User: The target is thioredoxin-dependent peroxiredoxin from a Chitinophagaceae bacterium.

Target sequence: MLEAGDKVPMFKGIDQNGNVFDYRDHKQKKIIIFFFPKSMTPTCTTQACNLRDNYKELHKRGFTLIGISPDGSELQQKFIKTYKLPYTLISDSDAKIMNRFGVWGEKQLYGRKYEGVHRTTFVIEGRKIMHVFKRPRNKMHSEEIMAVIDNRS

Starting minibinder: MREKIIAKFNELKAKGIDPATRDRLMRELSRDLQELARNDPDARKANRAFMELVKFEGDNDRDVIGEPEYQAMLSAHADEIIAILQ

The two are predicted to dock like this:
Amino acid sequence: MLEAGDKVPMFKGIDQNGNVFDYRDHKQKKIIIFFFPKSMTPTCTTQACNLRDNYKELHKRGFTLIGISPDGSELQQKFIKTYKLPYTLISDSDAKIMNRFGVWGEKQLYGRKYEGVHRTTFVIEGRKIMHVFKRPRNKMHSEEIMAVIDNRS
Amino acid sequence: MREKIIAKFNELKAKGIDPATRDRLMRELSRDLQELARNDPDARKANRAFMELVKFEGDNDRDVIGEPEYQAMLSAHADEIIAILQ
């Protein structure tokens, strides 16, 4: 998994509208990337809506939000529309972006193993990872992000 | 074996089920479905549906969604699997 101090790898993905997102165009910006397992599920919805409700406060601090999940663009578009999410979602159905960040890997429960997303959020400034949330507090996620951003200045 | 598995899924839906009992049933069902799926095509479908329940468990935070909503989602998955096995 990438850590604080690491450079963000170059990547491209398809957003919820079918358009190409190319990180090269954003490498000088302040960005929060949150990786989540599946659109329209209860925990992902809680996380996404908390981020939505505090989007203006994050934007005032100069940050934009990008959500990345293995969902197809159609399900992500439904997620955006249903919950009025004001930020971009990127489809990573082949896990290429998630593997570059090191957030795709083996999960185990009830004696069963499967590959999946480890819910992880990266706070990024000018292509440098400034902080990593390996266990986001989904009901309080924007608050913990803002606490880190405000304490770093 | 099939009837025993169906009975355990129905027990899993019990109102007020304690976490230790729920975890025990999930571990037993995990083993039982794998064993049944070796020779039963419908059990293979049920076993794949059970993996979706395992993923739901692994991807969702019980403290975030609350126990009533969590139990309702668990019950919906159990009902789907029971329907496959009947």

Expert: All structures and binding effects here are computed predictions, with nothing measured experimentally.

User: Tell me what the binder mutations Lys15Arg, Arg27Gln and Gln34Leu do to affinity.

Expert: They lower predicted affinity sharply, leaving no reliable pose. In the parent, helix 2 residues Arg27 and Gln34 rest against target Tyr110 and Arg112 respectively, while Lys15 has no steady contact. Disturbing that packing may be the cause.

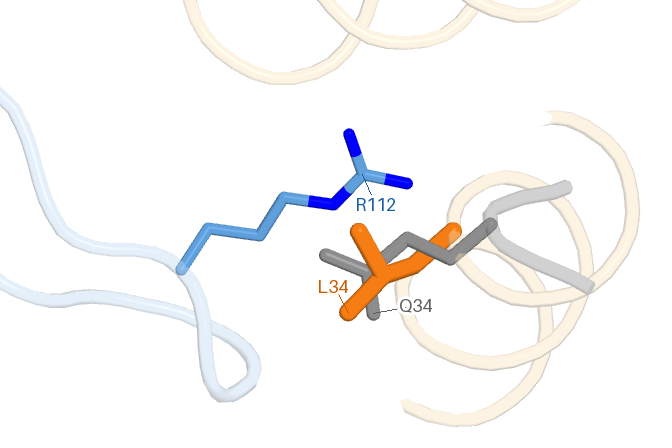
Gln34Leu beside target Arg112, overlaid on the parent's pose, with the old side chain gray, the new orange and the target blue. Here and below, any dashes link polar atoms that lie close in one sampled model; the text counts only contacts that most of the models share.

User: Describe the change in predicted affinity from Val54Ile, Asn60Gln and Glu69Gln.

Expert: It rises greatly, and this variant becomes the parent. In helix 3, the larger Ile54 keeps target Arg112 and trades Leu109 for Tyr110 and Tyr114. Loop residue Gln60 retains both hydrogen bonds to target Thr43, which binder Asp61 now also packs against. In helix 4, neutral Gln69 settles onto target Pro42. Better packing plausibly explains the joint gain.

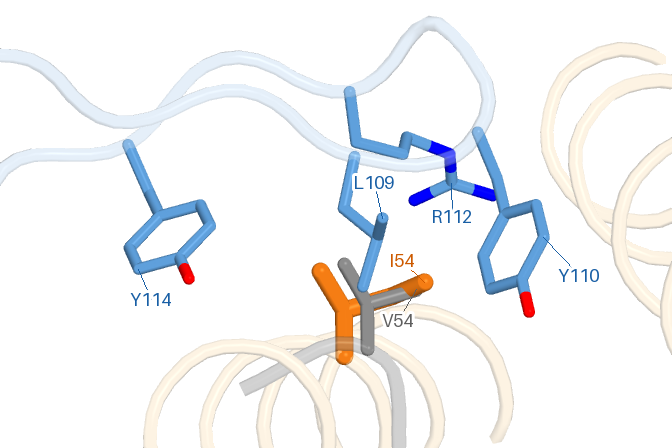
Val54Ile among target Leu109, Tyr110, Arg112 and Tyr114.

User: Can Phe50Asp, Glu52Leu and Gln60Val be regarded as beneficial for engaging the target?

Expert: No, they are predicted to be highly detrimental, with no dependable complex. Aspartate removes the ring lying against target Arg112, and valine's side chain cannot hydrogen-bond to target Thr43. Binder Glu52 only grazes the target in the parent.

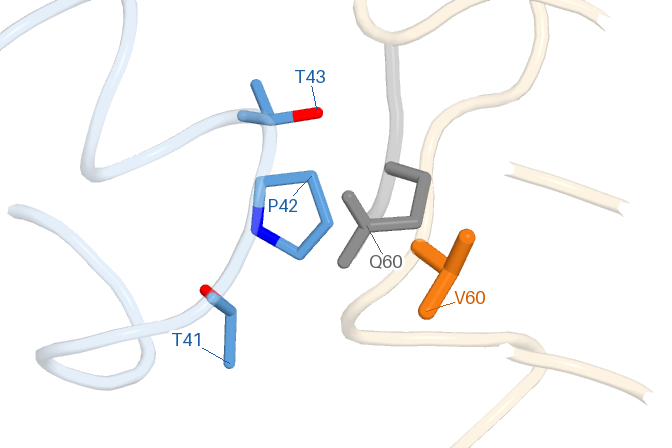
Gln60Val near target Thr43, on the parent's pose.

User: What do Leu33Met, Phe50Glu and Glu57Lys do to affinity?

Expert: They lower it steeply in the prediction, and the pose becomes uncertain. Binder Leu33 is peripheral, but the Phe50 ring goes again, and Lys57 reverses the charge of a residue touching target Leu109 and Tyr110. Either could hurt.

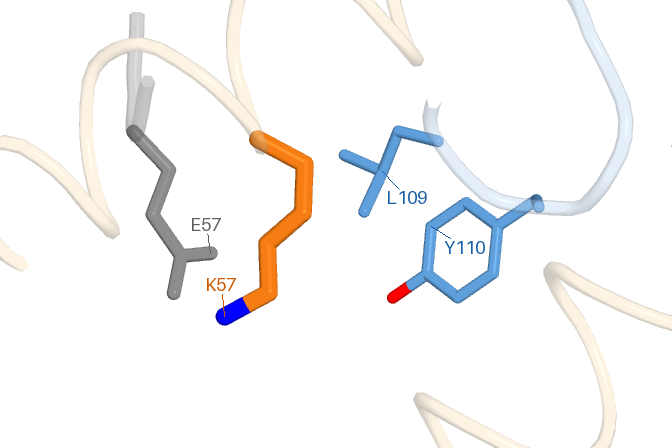
Glu57Lys beside target Leu109 and Tyr110.

User: How does predicted affinity change with Met26Val, Phe56Ile and Asp59Pro?

Expert: It falls a long way, with no trustworthy pose. The parent's Asp59 forms a salt bridge with target Lys107 and a backbone hydrogen bond to target Arg119. Proline removes the charge and may distort helix 3. Binder Met26 and Phe56, which cover target Tyr110 and Pro42 respectively, also shrink.

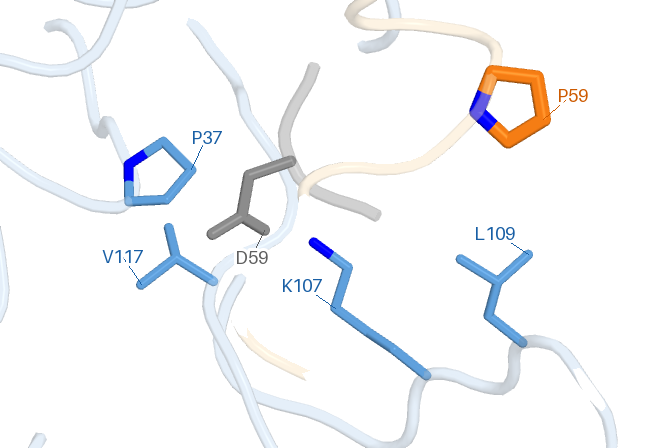
Asp59Pro near target Pro37 and Lys107, on the parent's pose.

User: Are Ser30Tyr, Gln60Thr and Gln69Phe beneficial?

Expert: No, they are very damaging to modelled binding, and no clear pose emerges. The parent's small Ser30 hydrogen-bonds to target Arg112 and the Tyr110 backbone, where tyrosine probably cannot fit. Replacing the glutamines may also disturb contacts with target Thr43 and Pro42.

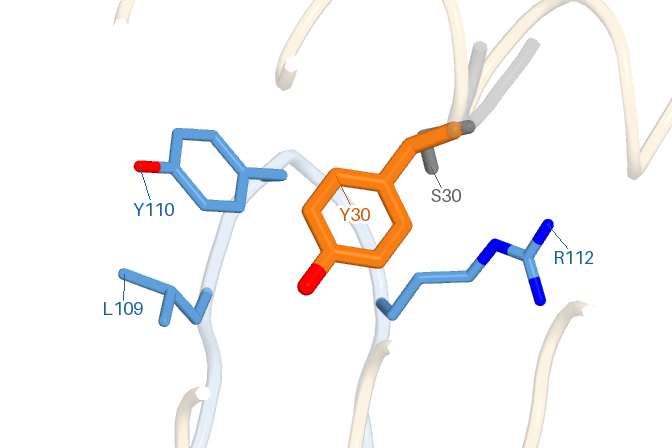
Ser30Tyr near target Tyr110 and Arg112, on the parent's pose.

User: Tell me what Arg27Ala and Asp61Asn do to affinity.

Expert: They lower predicted affinity. Ala27 scarcely reaches target Tyr110. Asn61 engages target Pro42 and Thr43 but gives up the hydrogen bond to Asn138. Binder Phe50 and Asp59 also lose target Arg112 and Arg119 respectively, so the losses seem to outweigh the gains.

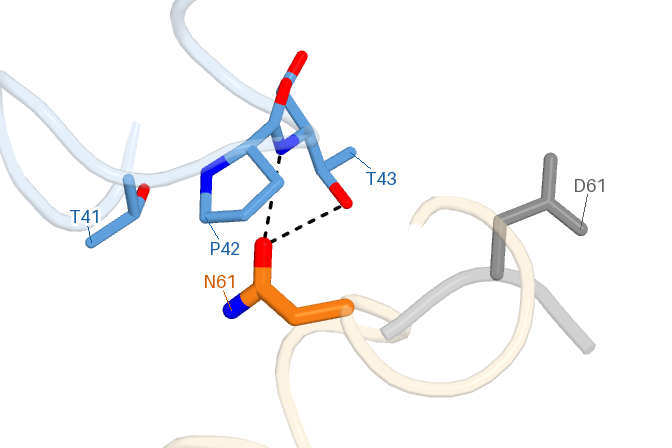
Asp61Asn near target Pro42 and Thr43, with the parent overlaid on the new pose.

User: Describe the predicted effect of Ser30Pro, Leu33Phe and Asp61Leu.

Expert: Computed affinity falls sharply, and the binder cannot be placed reliably. Pro30 removes a hydrogen-bonding hydroxyl and may kink helix 2, Phe33 adds bulk nearby, and Leu61 lacks the polar group that meets target Asn138.

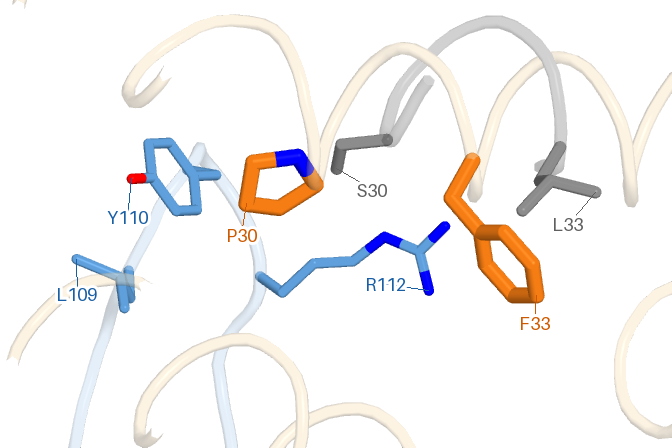
Ser30Pro and Leu33Phe near target Tyr110 and Arg112, on the parent's pose.

User: Can Arg27Asn, Ile54Val and Gln60Asn be considered beneficial?

Expert: No, they are predicted to be strongly detrimental. Asn27 still touches target Tyr110, but Val54 exchanges that ring for target Leu109. The shorter Asn60 keeps its hydrogen bonds, yet neighboring Asp61 loses its packing against target Thr43 and its bond to Asn138.

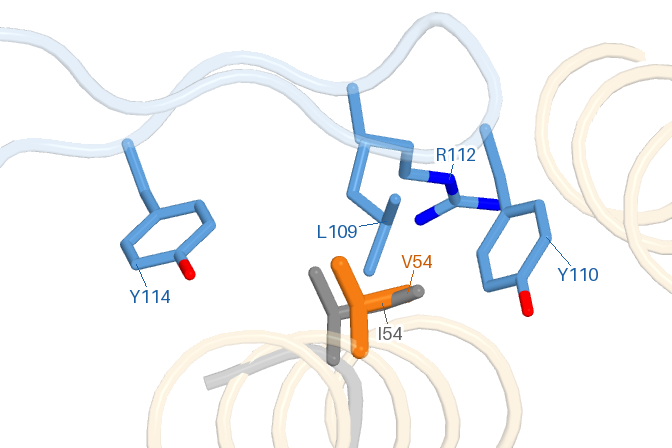
Ile54Val among target Leu109, Tyr110, Arg112 and Tyr114.

User: What do Ile54Val and Gln60Asn alone do to affinity?

Expert: They also lower predicted affinity greatly, with the same contact changes. The drop therefore does not require Arg27Asn. Each reversion removes just one methylene group, suggesting that reach matters at one or both positions.

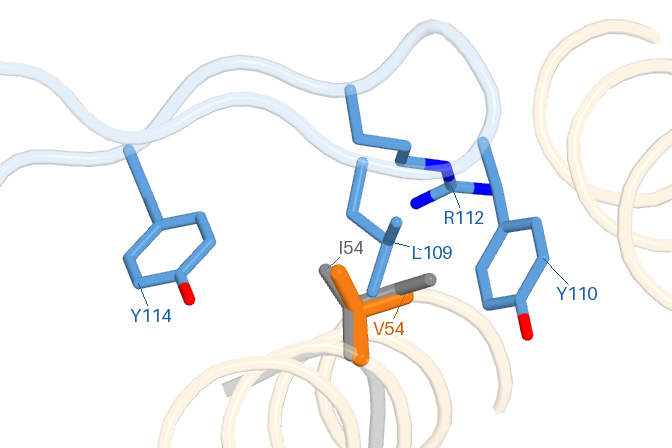
Ile54Val beside target Leu109, Tyr110, Arg112 and Tyr114.

User: How does predicted affinity respond to Leu33Tyr, Met51Asp and Asp61Ile?

Expert: It falls heavily, with no convincing pose. The parent's Met51 lies across target Arg112 and Tyr114, which a short, charged aspartate probably cannot cover. Ile61 cannot supply the side-chain bond to target Asn138, and Tyr33 may crowd the interface edge.

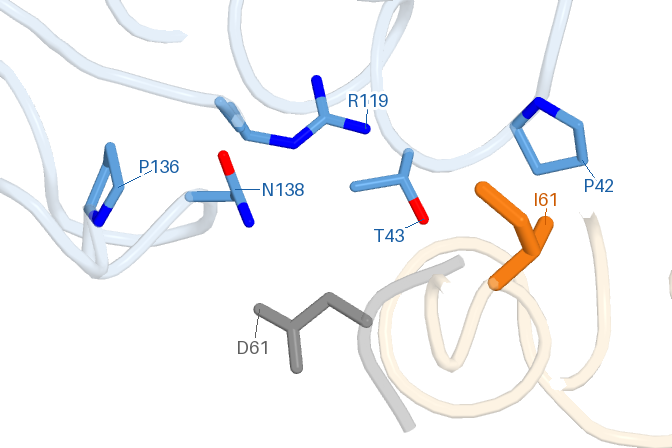
Asp61Ile near target Thr43 and Asn138, on the parent's pose.

User: Do Asp23Trp, Ile54Trp and Lys55Trp benefit engagement?

Expert: No, modelled binding suffers badly and the pose is unresolved. In the parent, Asp23 hydrogen-bonds to target Tyr110, while Ile54 and Lys55 both meet target Tyr114. Three bulky indoles probably overfill this region.

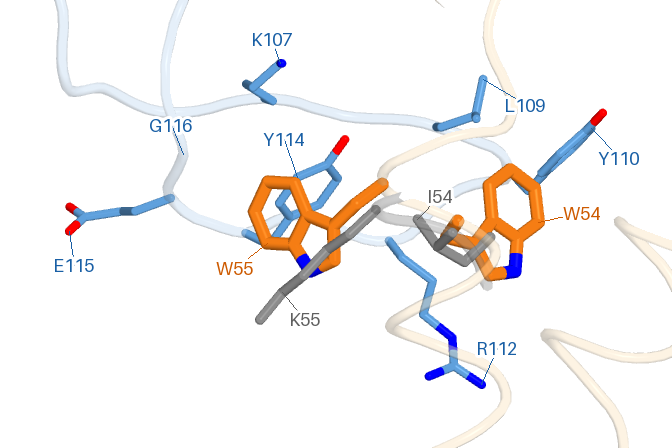
Ile54Trp and Lys55Trp near target Tyr110, Arg112 and Tyr114, on the parent's pose.

User: Tell me what Asn47Asp, Glu57Ile and Gln60Asn do to affinity.

Expert: They lower predicted affinity. Asp47 turns a hydrogen bond with target Arg112 into a salt bridge, while Ile57 keeps its packing but loses the bond to target Tyr110. Binder Met73 replaces Phe56 against target Pro42. As in the other reversions to Asn60, binder Asp61 loses its packing on target Thr43 and its bond to Asn138, which may contribute.

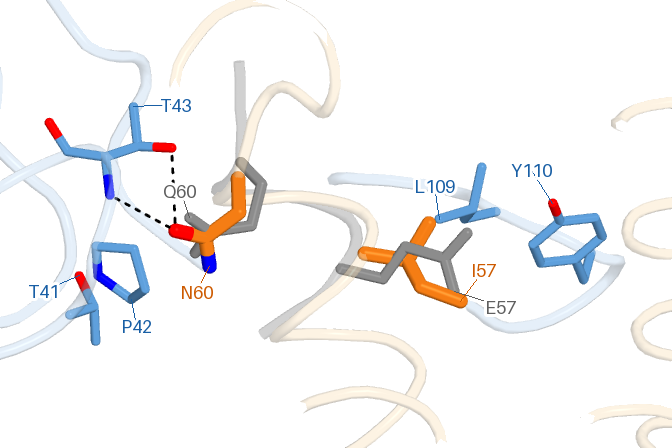
Gln60Asn and Glu57Ile with target Thr43, Leu109 and Tyr110.

User: Describe the change in predicted affinity from Ser30Thr and Ile65Phe.

Expert: It falls steeply, leaving no credible complex. Thr30 keeps a hydroxyl but adds a methyl near target Tyr110 and Arg112, while Phe65 enlarges a loop residue touching target Pro42. Either site could be crowded.

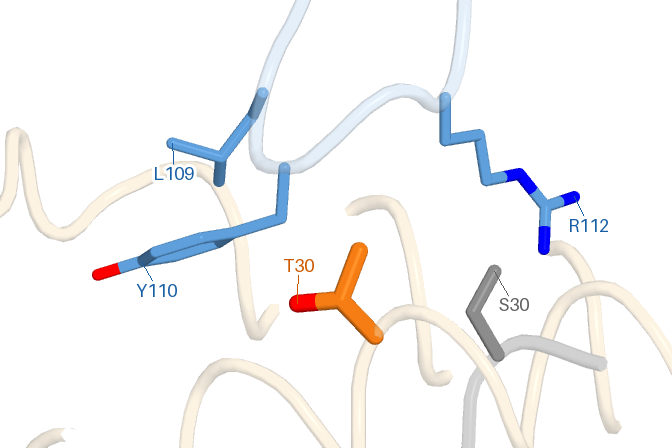
Ser30Thr beside target Leu109, Tyr110 and Arg112.

User: Can Met26Phe, Arg27Glu and Ile54Gln be regarded as beneficial?

Expert: No, they are expected to weaken binding greatly, and the placement is uncertain. All three parent residues touch target Tyr110, so that ring faces added bulk, a reversed charge and a polar replacement for isoleucine at once.

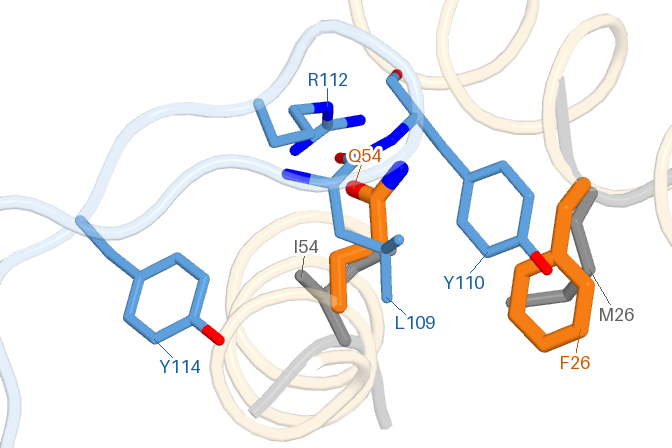
Ile54Gln and Met26Phe around target Tyr110, on the parent's pose.

User: What do Ile17Ala and Glu57Ile do to affinity?

Expert: They raise predicted affinity, and this variant becomes the parent. Ile57 sacrifices a hydrogen bond but still lies against target Leu109 and Tyr110, a surface that plausibly prefers a hydrophobic partner. Binder Gln69 gains a bond to the target Met40 backbone, Met73 reaches target Thr41, and Val64 moves from target Thr46 to Pro42. Binder Arg27 and Ile54 leave target Tyr110.

Loop position 17 has no steady target contact before or after, so contacts cannot explain its role. Since Glu57Ile also appears in a losing variant, the credit belongs to the pair.

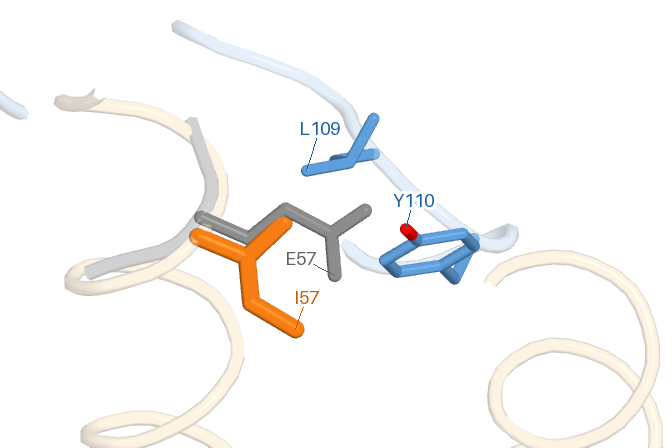
Glu57Ile beside target Leu109 and Tyr110.

User: How does predicted affinity change with Met51Glu and Gln69Arg?

Expert: It falls sharply. Glu51 loses target Tyr114 and only brushes Arg112, despite its complementary charge. Arg69 keeps target Pro42 but loses the Met40 bond. Binder Asp61 also loses contacts, and gains such as a bond from Gln60 to target Thr41 apparently cannot compensate.

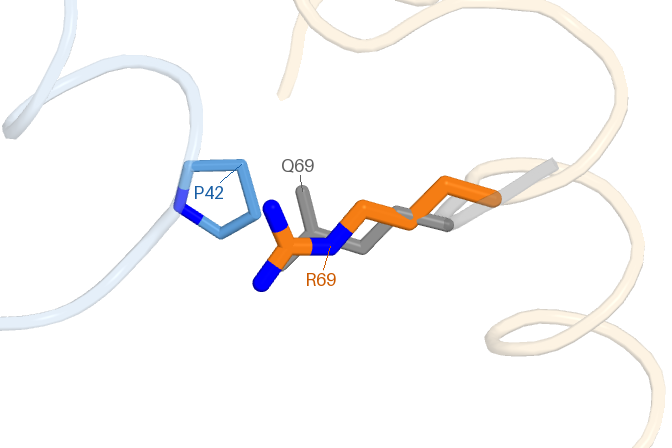
Gln69Arg beside target Pro42, with the parent overlaid on the new pose.

User: Which design is best overall?

Expert: The one carrying Ile17Ala, Val54Ile, Glu57Ile, Asn60Gln and Glu69Gln. It is predicted to bind far better than the start, with a confidently modelled interface.

Final sequence: MREKIIAKFNELKAKGADPATRDRLMRELSRDLQELARNDPDARKANRAFMELIKFIGDQDRDVIGEPQYQAMLSAHADEIIAILQ

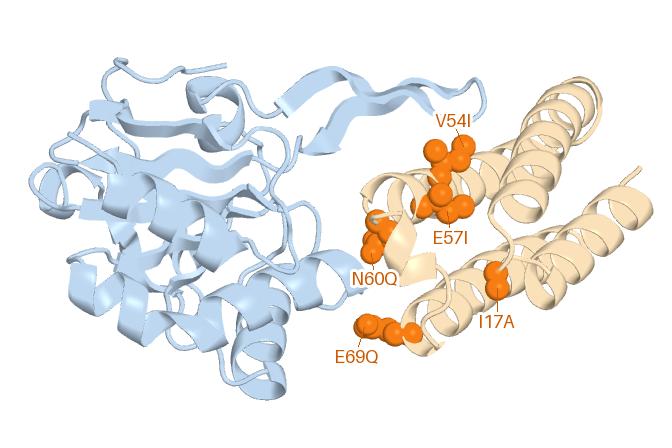
The final complex, with the target pale blue, the binder pale orange and the mutated side chains as orange spheres.

User: What does this target want from a binder?

Expert: The predictions favor hydrophobic coverage of target Leu109, Tyr110, Arg112 and Tyr114, supplied by binder Met26, Phe50, Met51, Ile54 and Ile57, with small, polar Ser30 hydrogen-bonding alongside.

Further along the binder, they favor acidic Asp59 for target Lys107, the longer amide of Gln60 for target Thr43, Asp61 for target Asn138, and neutral Gln69 for target Pro42 and the Met40 backbone.

They disfavor variants with acids at binder positions 50 or 51, extra bulk at 30, a smaller, polar or very large residue at 54, shorter side chains at 60, hydrophobic ones at 61, or prolines in the contacting helices. Because every variant combines mutations, each single-position preference remains an inference.